The target is the class Ib ribonucleoside-diphosphate reductase glutaredoxin subunit from Bacillaceae.

Target sequence: MTKQSVTIYSHDQSQKSQRLKEQLDVWGVNYKEKNITDNPNYLLELQKQGVFATPAIFIDDTCIEGLQLDRIKHELQI

Starting nanobody, numbered sequentially along the chain: QVQLQESGGGLVQAGGSLRLSCAASGTISPLSVDGWYRQAPGKQREWVAGILIGGTTDYADFVKGRFTISRDNAKNTVFLQMNSLKPEDTAVYYCNRRDPLRDSGGDPWGKGTQVTVSS

Modelled complex:
């Protein structure tokens, strides 16, 4: 089974971002993190894609905003 | 919360210029991202340009080199200088300001400002 590409956009002041990372770790999901605190230019990437909140998770081409764990679990097929 | 008013649109001949203004009221934060968008009849709204509080800008490929986004912090106003206008730039232009830590849903869009470029 081919692994999906998982990228999250996070911010250090976002408790929901921390909770998302914790849940992905529990599920054993590998992900790439784009931390806005480290690089504010990630905000422009989100703006281009019409994404207005953090955290945001991209699973291949699908974007899910916020801490929508049921949707994320479904999209990850777990 | 934040209210935005677009102005500066109008009718202009191809090759001409217009300067759009977006007057903001309300608070701004270090994570605020300002942007210009446009929507032509029968099409989806598309991103045109964005600017971070620190001044970093980016542009859609179809306007690069012709449009410039800028911000005057003292006036709490964002601008879009549009040069070398083409008929395909005809659209209603909207500005928008987002703070991803405070806005978990979409803010209402304003009424926009009509730009019409005649050939």
């Amino acid at each position: 089974m081919t692994k999906q590409s998982v990228t999250i956009y996070s911010h250090d002041q976002s408790q929901k971002s921390q909770r998302l990372k914790e849940q992905l770790d529990v599920w054993g999901v590998n992900y790439k993190e784009k931390n806005i605190t480290d690089n504010p230019n990630y905000l422009l990437e989100l703006q281009k894609q019409g994404v207005f909140a953090t955290p945001a998770i991209f699973i291949d081409d699908t974007c899910i905003e916020g801490l929508q764990l049921d949707r994320i679990k479904h999209e990850l097929q777990i | 919360q934040v209210q935005l008013q677009e102005s500066g649109g109008g009718l202009v001949q191809a090759g001409g210029s217009l300067r759009l203004s977006c007057a903001a009221s309300g608070t701004i934060s270090p994570l605020s991202v300002d942007g210009w968008y446009r929507q032509a009849p029968g099409k989806q709204r598309e991103w045109v340009a964005g600017i971070l509080i620190g001044g970093t800008t980016d542009y859609a490929d179809f306007v690069k080199g012709r449009f410039t986004i800028s911000r005057d912090n003292a006036k709490n106003t964002v601008f879009l200088q549009m040069n070398s206008l083409k008929p395909e730039d005809t659209a209603v232009y909207y500005c928008n300001r987002r703070d991803p830590l405070r806005d978990s849903g979409g803010d209402p869009w304003g009424k926009g400002t009509q730009v019409t470029v005649s050939s």

Every structure and outcome here reflects a computer model's view of the interface, and none is a laboratory measurement.

Q: Should I worry that the binder replacements D34N, G35H and T56G might harm binding?

A: Yes, binding is predicted to worsen. In CDR1, H35 gains a hydrogen bond to target Q47, but binder positions 34 and 47 lose theirs. In CDR2, G56 gives up most of threonine's contact with target L44. The losses seem to outweigh the gains. The starting design remains the parent, the running best, which changes only when a round improves on it.

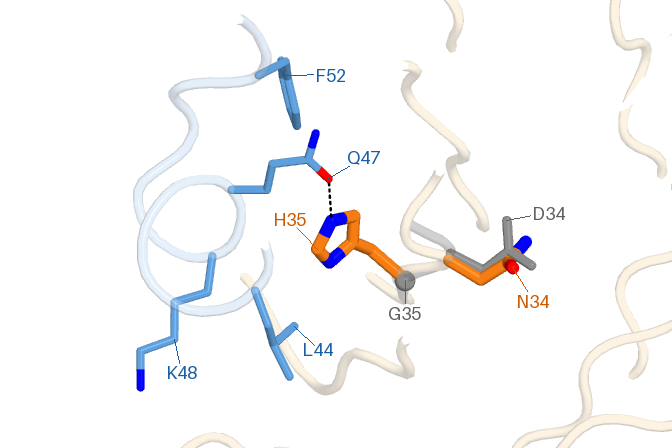
G35H and D34N near target Q47 and K48, with old side chains gray, new ones orange and target residues blue. In every panel, a dashed line is a polar contact in that particular model; the discussion ignores those that don't recur across predictions.

Q: If the G50A variant were made, would it lose grip on the target?

A: Yes, its predicted grip loosens sharply. G50 in CDR2 lies just against target L44 and Q47, and with alanine there the binder cannot be placed reliably. There is probably no room for even one added methyl group.

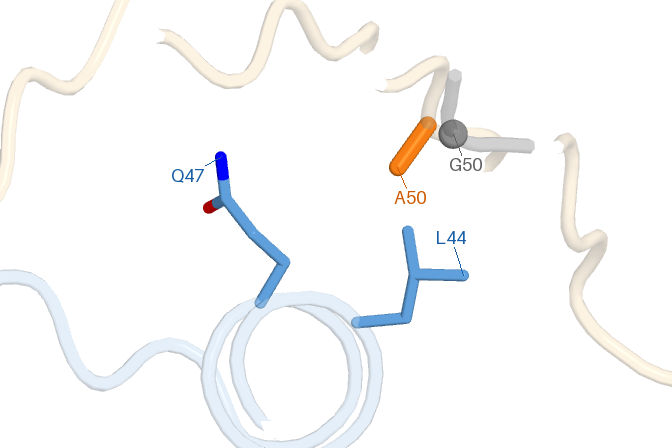
G50A beside target L44 and Q47.

Q: Would G35I, L52A and D103E strengthen the binder's grip?

A: No, the modelled grip is far weaker, and no dependable complex emerges. The parent's L52 in CDR2 rests on target P40, L43 and L44, a patch alanine is probably too short to cover. The added bulk in CDR1 and CDR3 may also contribute.

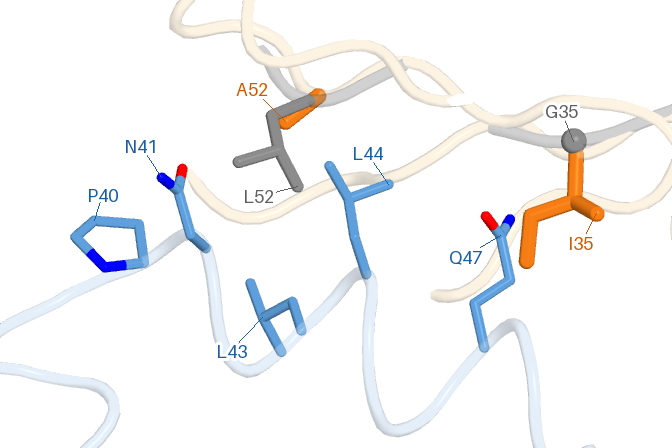
L52A and G35I laid onto the parent's pose, near target P40, L43, L44 and Q47.

Q: What would you expect from applying R98F to the binder?

A: Expect stronger binding. In CDR3, arginine meets only target F52, whereas phenylalanine also reaches L43, A53 and T54. An uncharged ring plausibly suits this largely nonpolar surface better. Nearby, binder P100 trades its backbone hydrogen bond with target T54 for one with H11. This variant becomes the parent.

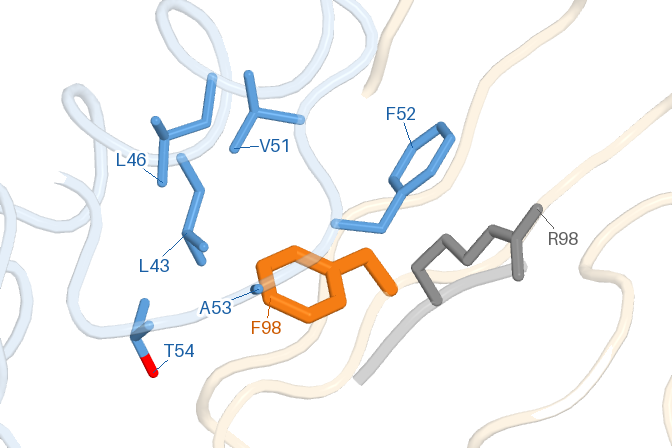
R98F among target L43, F52, A53 and T54.

Q: Does a variant with G50I, L52M and L101E hold on as well as the parent?

A: No, it is predicted to hold far less well, with no trustworthy bound position. Isoleucine likely crowds the CDR2 site where alanine already fares badly. However, binder L52's contacts and L101's contact with target Q13 are also at stake, so the cause is not isolated.

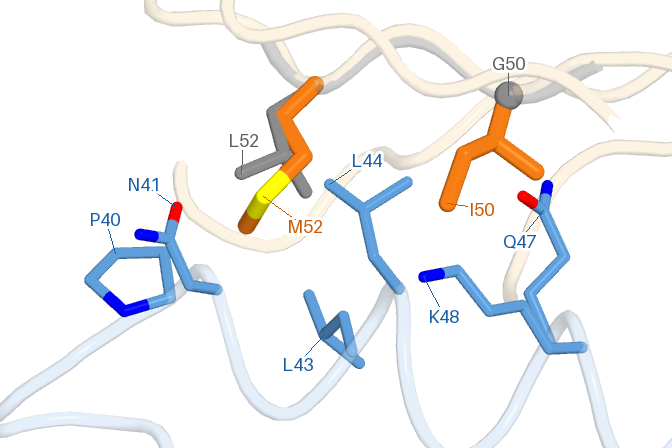
L52M and G50I superimposed on the parent's pose, near target P40, L44 and Q47.

Q: Is there reason to worry about N96K, F98W and L101F, all in CDR3?

A: No, they seem to leave predicted binding alone. K96 still meets target F52, W98 adds target L46 and a hydrogen bond to the F52 backbone, and F101 adds target H11. Meanwhile, binder P100 loses its hydrogen bond and P108 leaves target F52. The changes may cancel, and the parent stays.

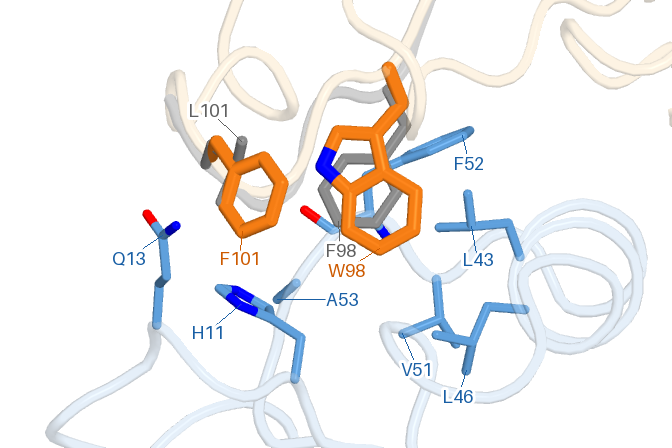
F98W and L101F with target H11, Q13, L46 and F52.

Q: Would the binder lose grip with D34T, G50K and P108R?

A: Yes, the computed grip is much looser, and the binder's placement is uncertain. In the parent, D34 bonds through its backbone to target Q47, and P108 in CDR3 leans on target F52. Either could matter, though a long, charged lysine at the apparently cramped position 50 is the leading suspect.

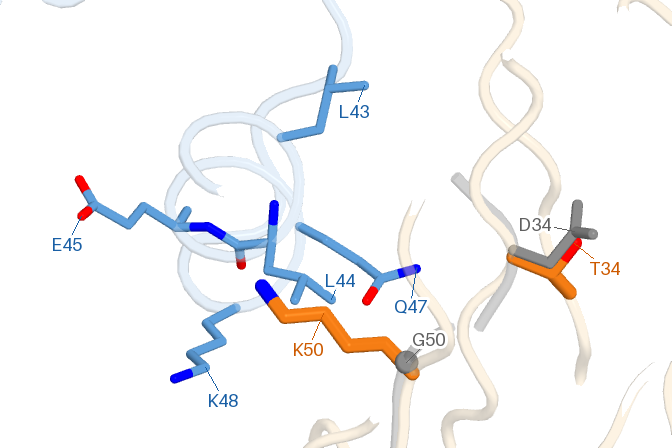
G50K and D34T laid onto the parent's pose, beside target L44, Q47 and K48.

Q: Would S32P, N96W and P100L tighten the binder's hold?

A: No, they greatly weaken it in the model. P32 in CDR1 makes no lasting contact, while W96 keeps to target F52. L100 touches target H11 but lacks proline's backbone hydrogen bond there and its contact with target L43. Binder L52 also leaves L43, so uncovering that leucine may be part of the cost.

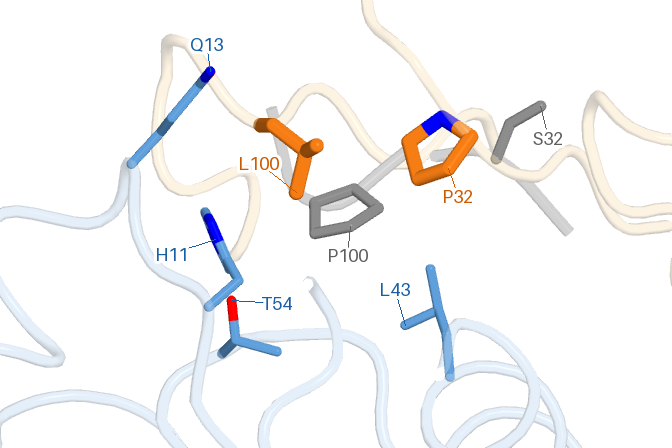
P100L and S32P near target H11, L43 and T54.

Q: What should we expect from G35K, L52I and L101I?

A: Expect much weaker binding. With no reliable complex, the new contacts are unknown. Lysine may crowd target Q47, which the parent's G35 only grazes, and isoleucine, branching nearer the backbone, may fit less well than either leucine.

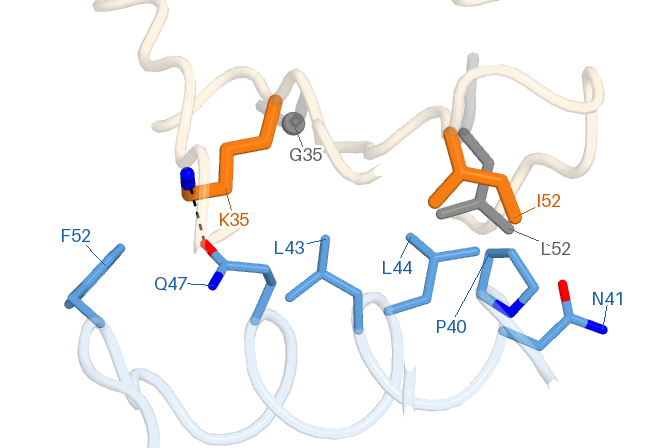
L52I and G35K with target P40, L43, L44 and Q47.

Q: Does the R102D variant still hold on as well as before?

A: Yes, about as well, by prediction. Neither side chain at this CDR3 position keeps in contact with the target, which probably explains why reversing the charge matters so little. The replacement is not kept in this round.

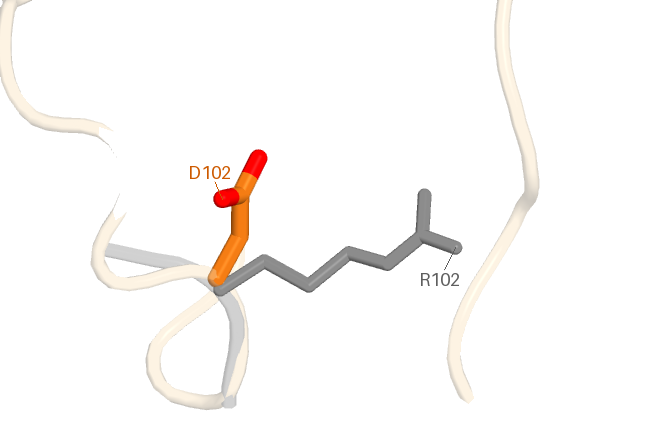
R102D, with no target residue close enough to draw.

Q: Should I be concerned about making T56Q, P100Y and D107P?

A: No, they are predicted to enhance binding, and all three enter the parent. Proline 100 meets target H11 and L43, whereas tyrosine spreads over L43, L46, F52 and A53 and hydrogen-bonds to the V51 backbone. A ring with a polar tip seems well matched to this patch. Binder P107 also gains contact with target F52, while Q56 stays at the fringe, so tyrosine cannot take sole credit.

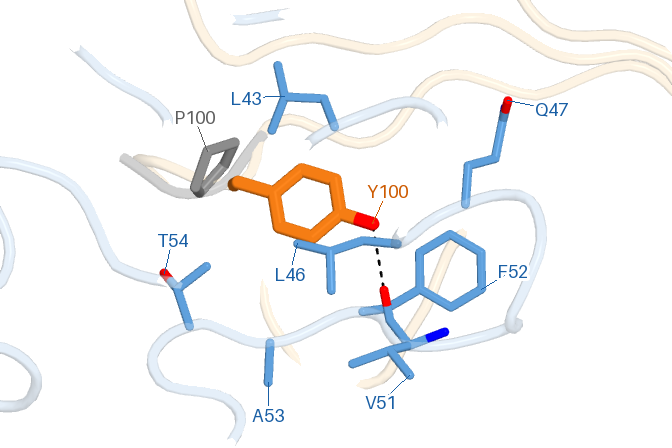
P100Y among target L43, L46, V51, F52 and A53.

Q: If L52R were made, would the binder's grip slip?

A: Yes, the predicted grip loosens greatly. Leucine covers target P40, L43 and L44, while arginine meets P40 and N41 and leaves both target leucines. This lone replacement suggests that CDR2 needs a nonpolar side chain here.

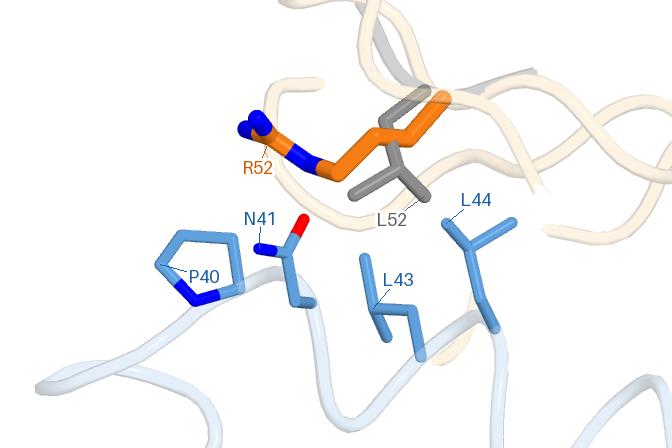
L52R beside target P40, N41, L43 and L44.

Q: Would V33N, T57P and G106S strengthen binding?

A: No, computed binding is far weaker. V33 in CDR1 sits against target Q47, which the more polar asparagine only brushes. P57 loses a faint contact with target L44 and may strain the CDR2 backbone. In CDR3, S106 gains contact with target F52, apparently without compensating.

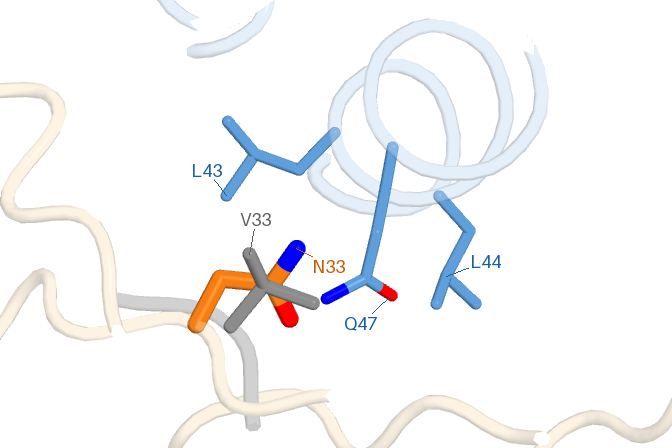
V33N near target L43, L44 and Q47.

Q: What would you expect if F98R, Y100P and P107D were applied?

A: Expect far weaker binding. These restore the starting CDR3. R98 still touches target F52, but D107 does not. P100 meets target L43 and bonds to T54, giving up tyrosine's contacts with L46, V51, F52 and A53. This supports the value of covering that patch with rings.

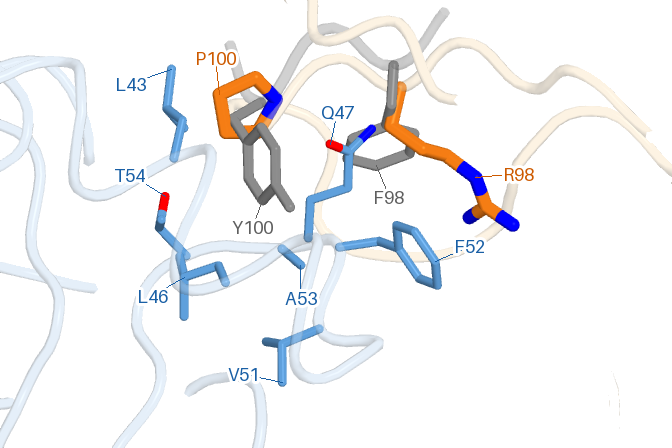
Y100P and F98R with target L43, L46, V51 and F52.

Q: With D34S, D58A and Y100I, does the binder hold on as well as before?

A: No, it is modelled to hold less well. S34 keeps the backbone bond to target Q47, and A58 in CDR2 still meets target L44. I100 keeps target L43 but shifts toward H11, I36 and T54, losing F52 and the bond to V51. That shift is the likeliest cause.

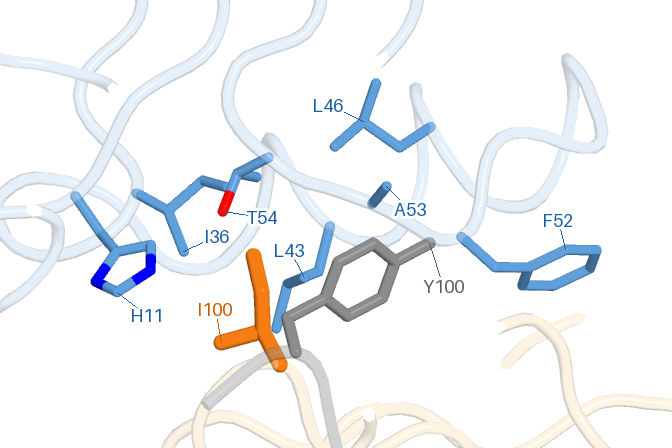
Y100I near target H11, I36, L43 and T54.

Q: Need I worry about L31M, L101P and P107V?

A: Yes, predicted binding worsens. M31 in CDR1 keeps target H11 and adds I36, P101 moves from target Q13 to H11, and V107 stays on target F52. Binder Y100 loses target A53, but other contacts appear, so the contacts do not clearly explain the decline.

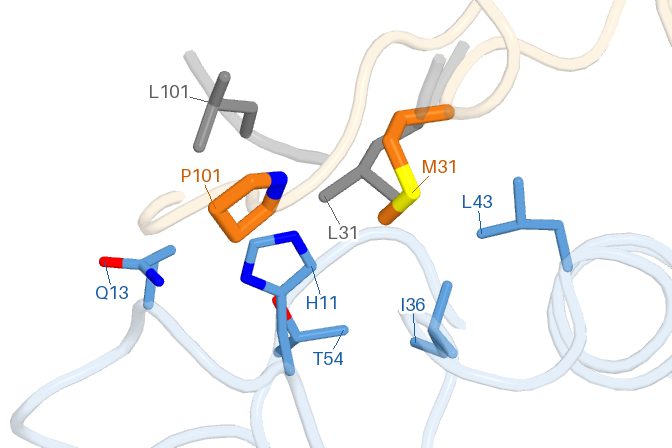
L31M and L101P beside target H11, Q13 and I36.

Q: Would a variant carrying G50K, T57L and Y100F lose grip?

A: Yes, its predicted grip is far looser, with no credible bound arrangement. Phenylalanine lacks the hydroxyl that presumably bonds to target V51, and the parent's T57 only skims target L44. Since every variant replacing G50 fares badly, this round says little about Y100F itself.

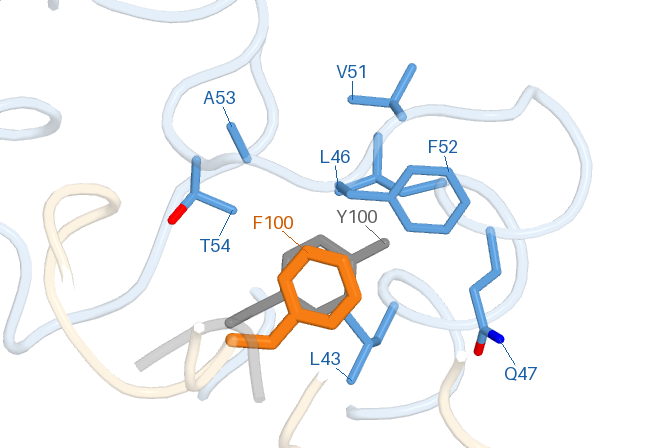
Y100F with target L43, L46, V51 and F52.

Q: Would D58G, D99N and R102D strengthen the grip?

A: Yes, they strengthen predicted binding, and all three pass into the parent. G58 retains only a trace of aspartate's contact with target L44, and CDR3 positions 99 and 102 have no stable target contact before or after. The contacts do not explain the gain.

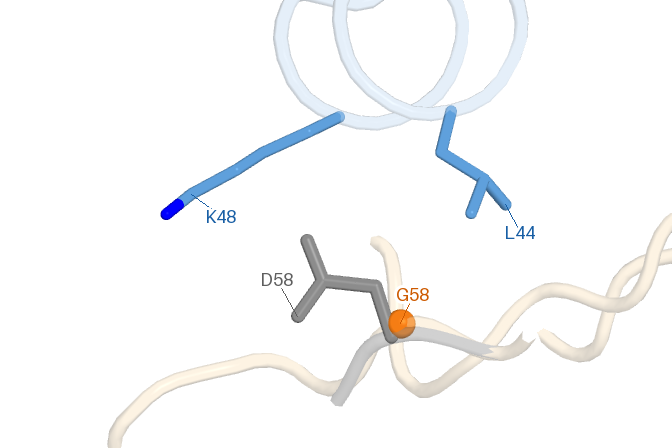
D58G near target L44 and K48.

Q: What would you expect of D34E, Y100L and L101N?

A: Expect much weaker binding. E34 preserves the backbone bond to target Q47, but N101 nearly loses target Q13. Like isoleucine before it, L100 turns toward target H11 and I36 and abandons L46, V51, F52 and A53. A branched aliphatic side chain again seems a poor substitute for tyrosine.

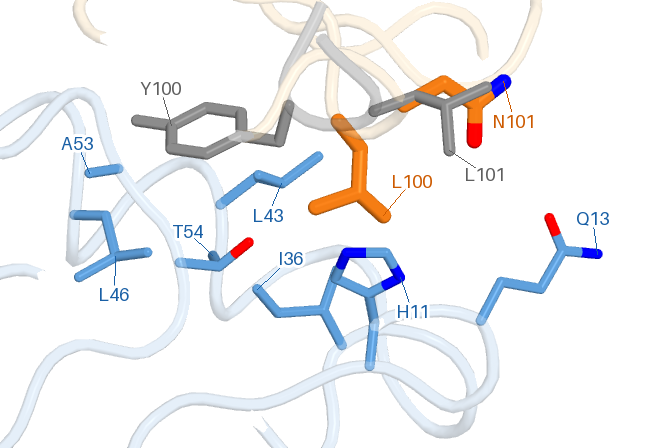
Y100L and L101N near target H11, Q13, I36 and L43.

The best design is the parent formed by D58G, D99N and R102D, which also carries R98F, T56Q, P100Y and D107P. It is predicted to bind far better than the start, with a confidently modelled interface.

Final sequence: QVQLQESGGGLVQAGGSLRLSCAASGTISPLSVDGWYRQAPGKQREWVAGILIGGQTGYADFVKGRFTISRDNAKNTVFLQMNSLKPEDTAVYYCNRFNYLDDSGGPPWGKGTQVTVSS

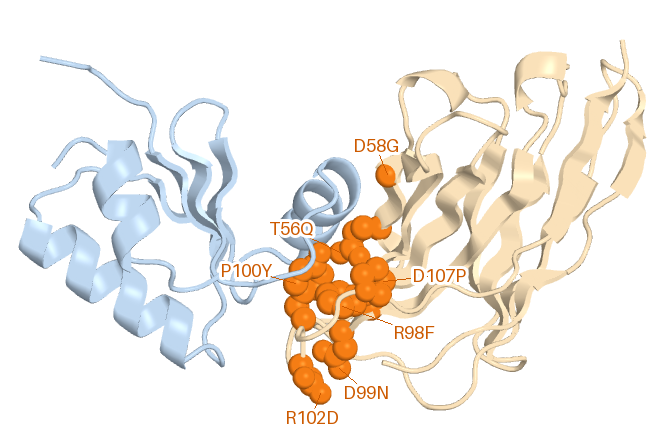
The final complex, with the target pale blue, the binder pale orange and side chains that differ from the start as orange spheres.

The predictions favor a binder that covers the target's nonpolar surface around L43, L46, F52 and A53 with CDR3 rings: an aromatic residue at 98, proline at 107, and tyrosine at 100, which also bonds to the target's V51 backbone. Of these, only F98 shows its benefit as a lone replacement. They also favor leucine at binder position 52 against target P40, L43 and L44, and glycine at binder position 50. Target Q47 is held by binder V33 and by hydrogen bonds from the D34 backbone and framework Y37 and W47, while binder L31 and L101 cover target H11 and Q13.

The clearest things to avoid are a side chain at binder position 50 and arginine at 52. Combined replacements also argue, less directly, against bulk at 35, a polar residue at 33 and aliphatic residues at 100. Binder position 102 appears to accept either charge.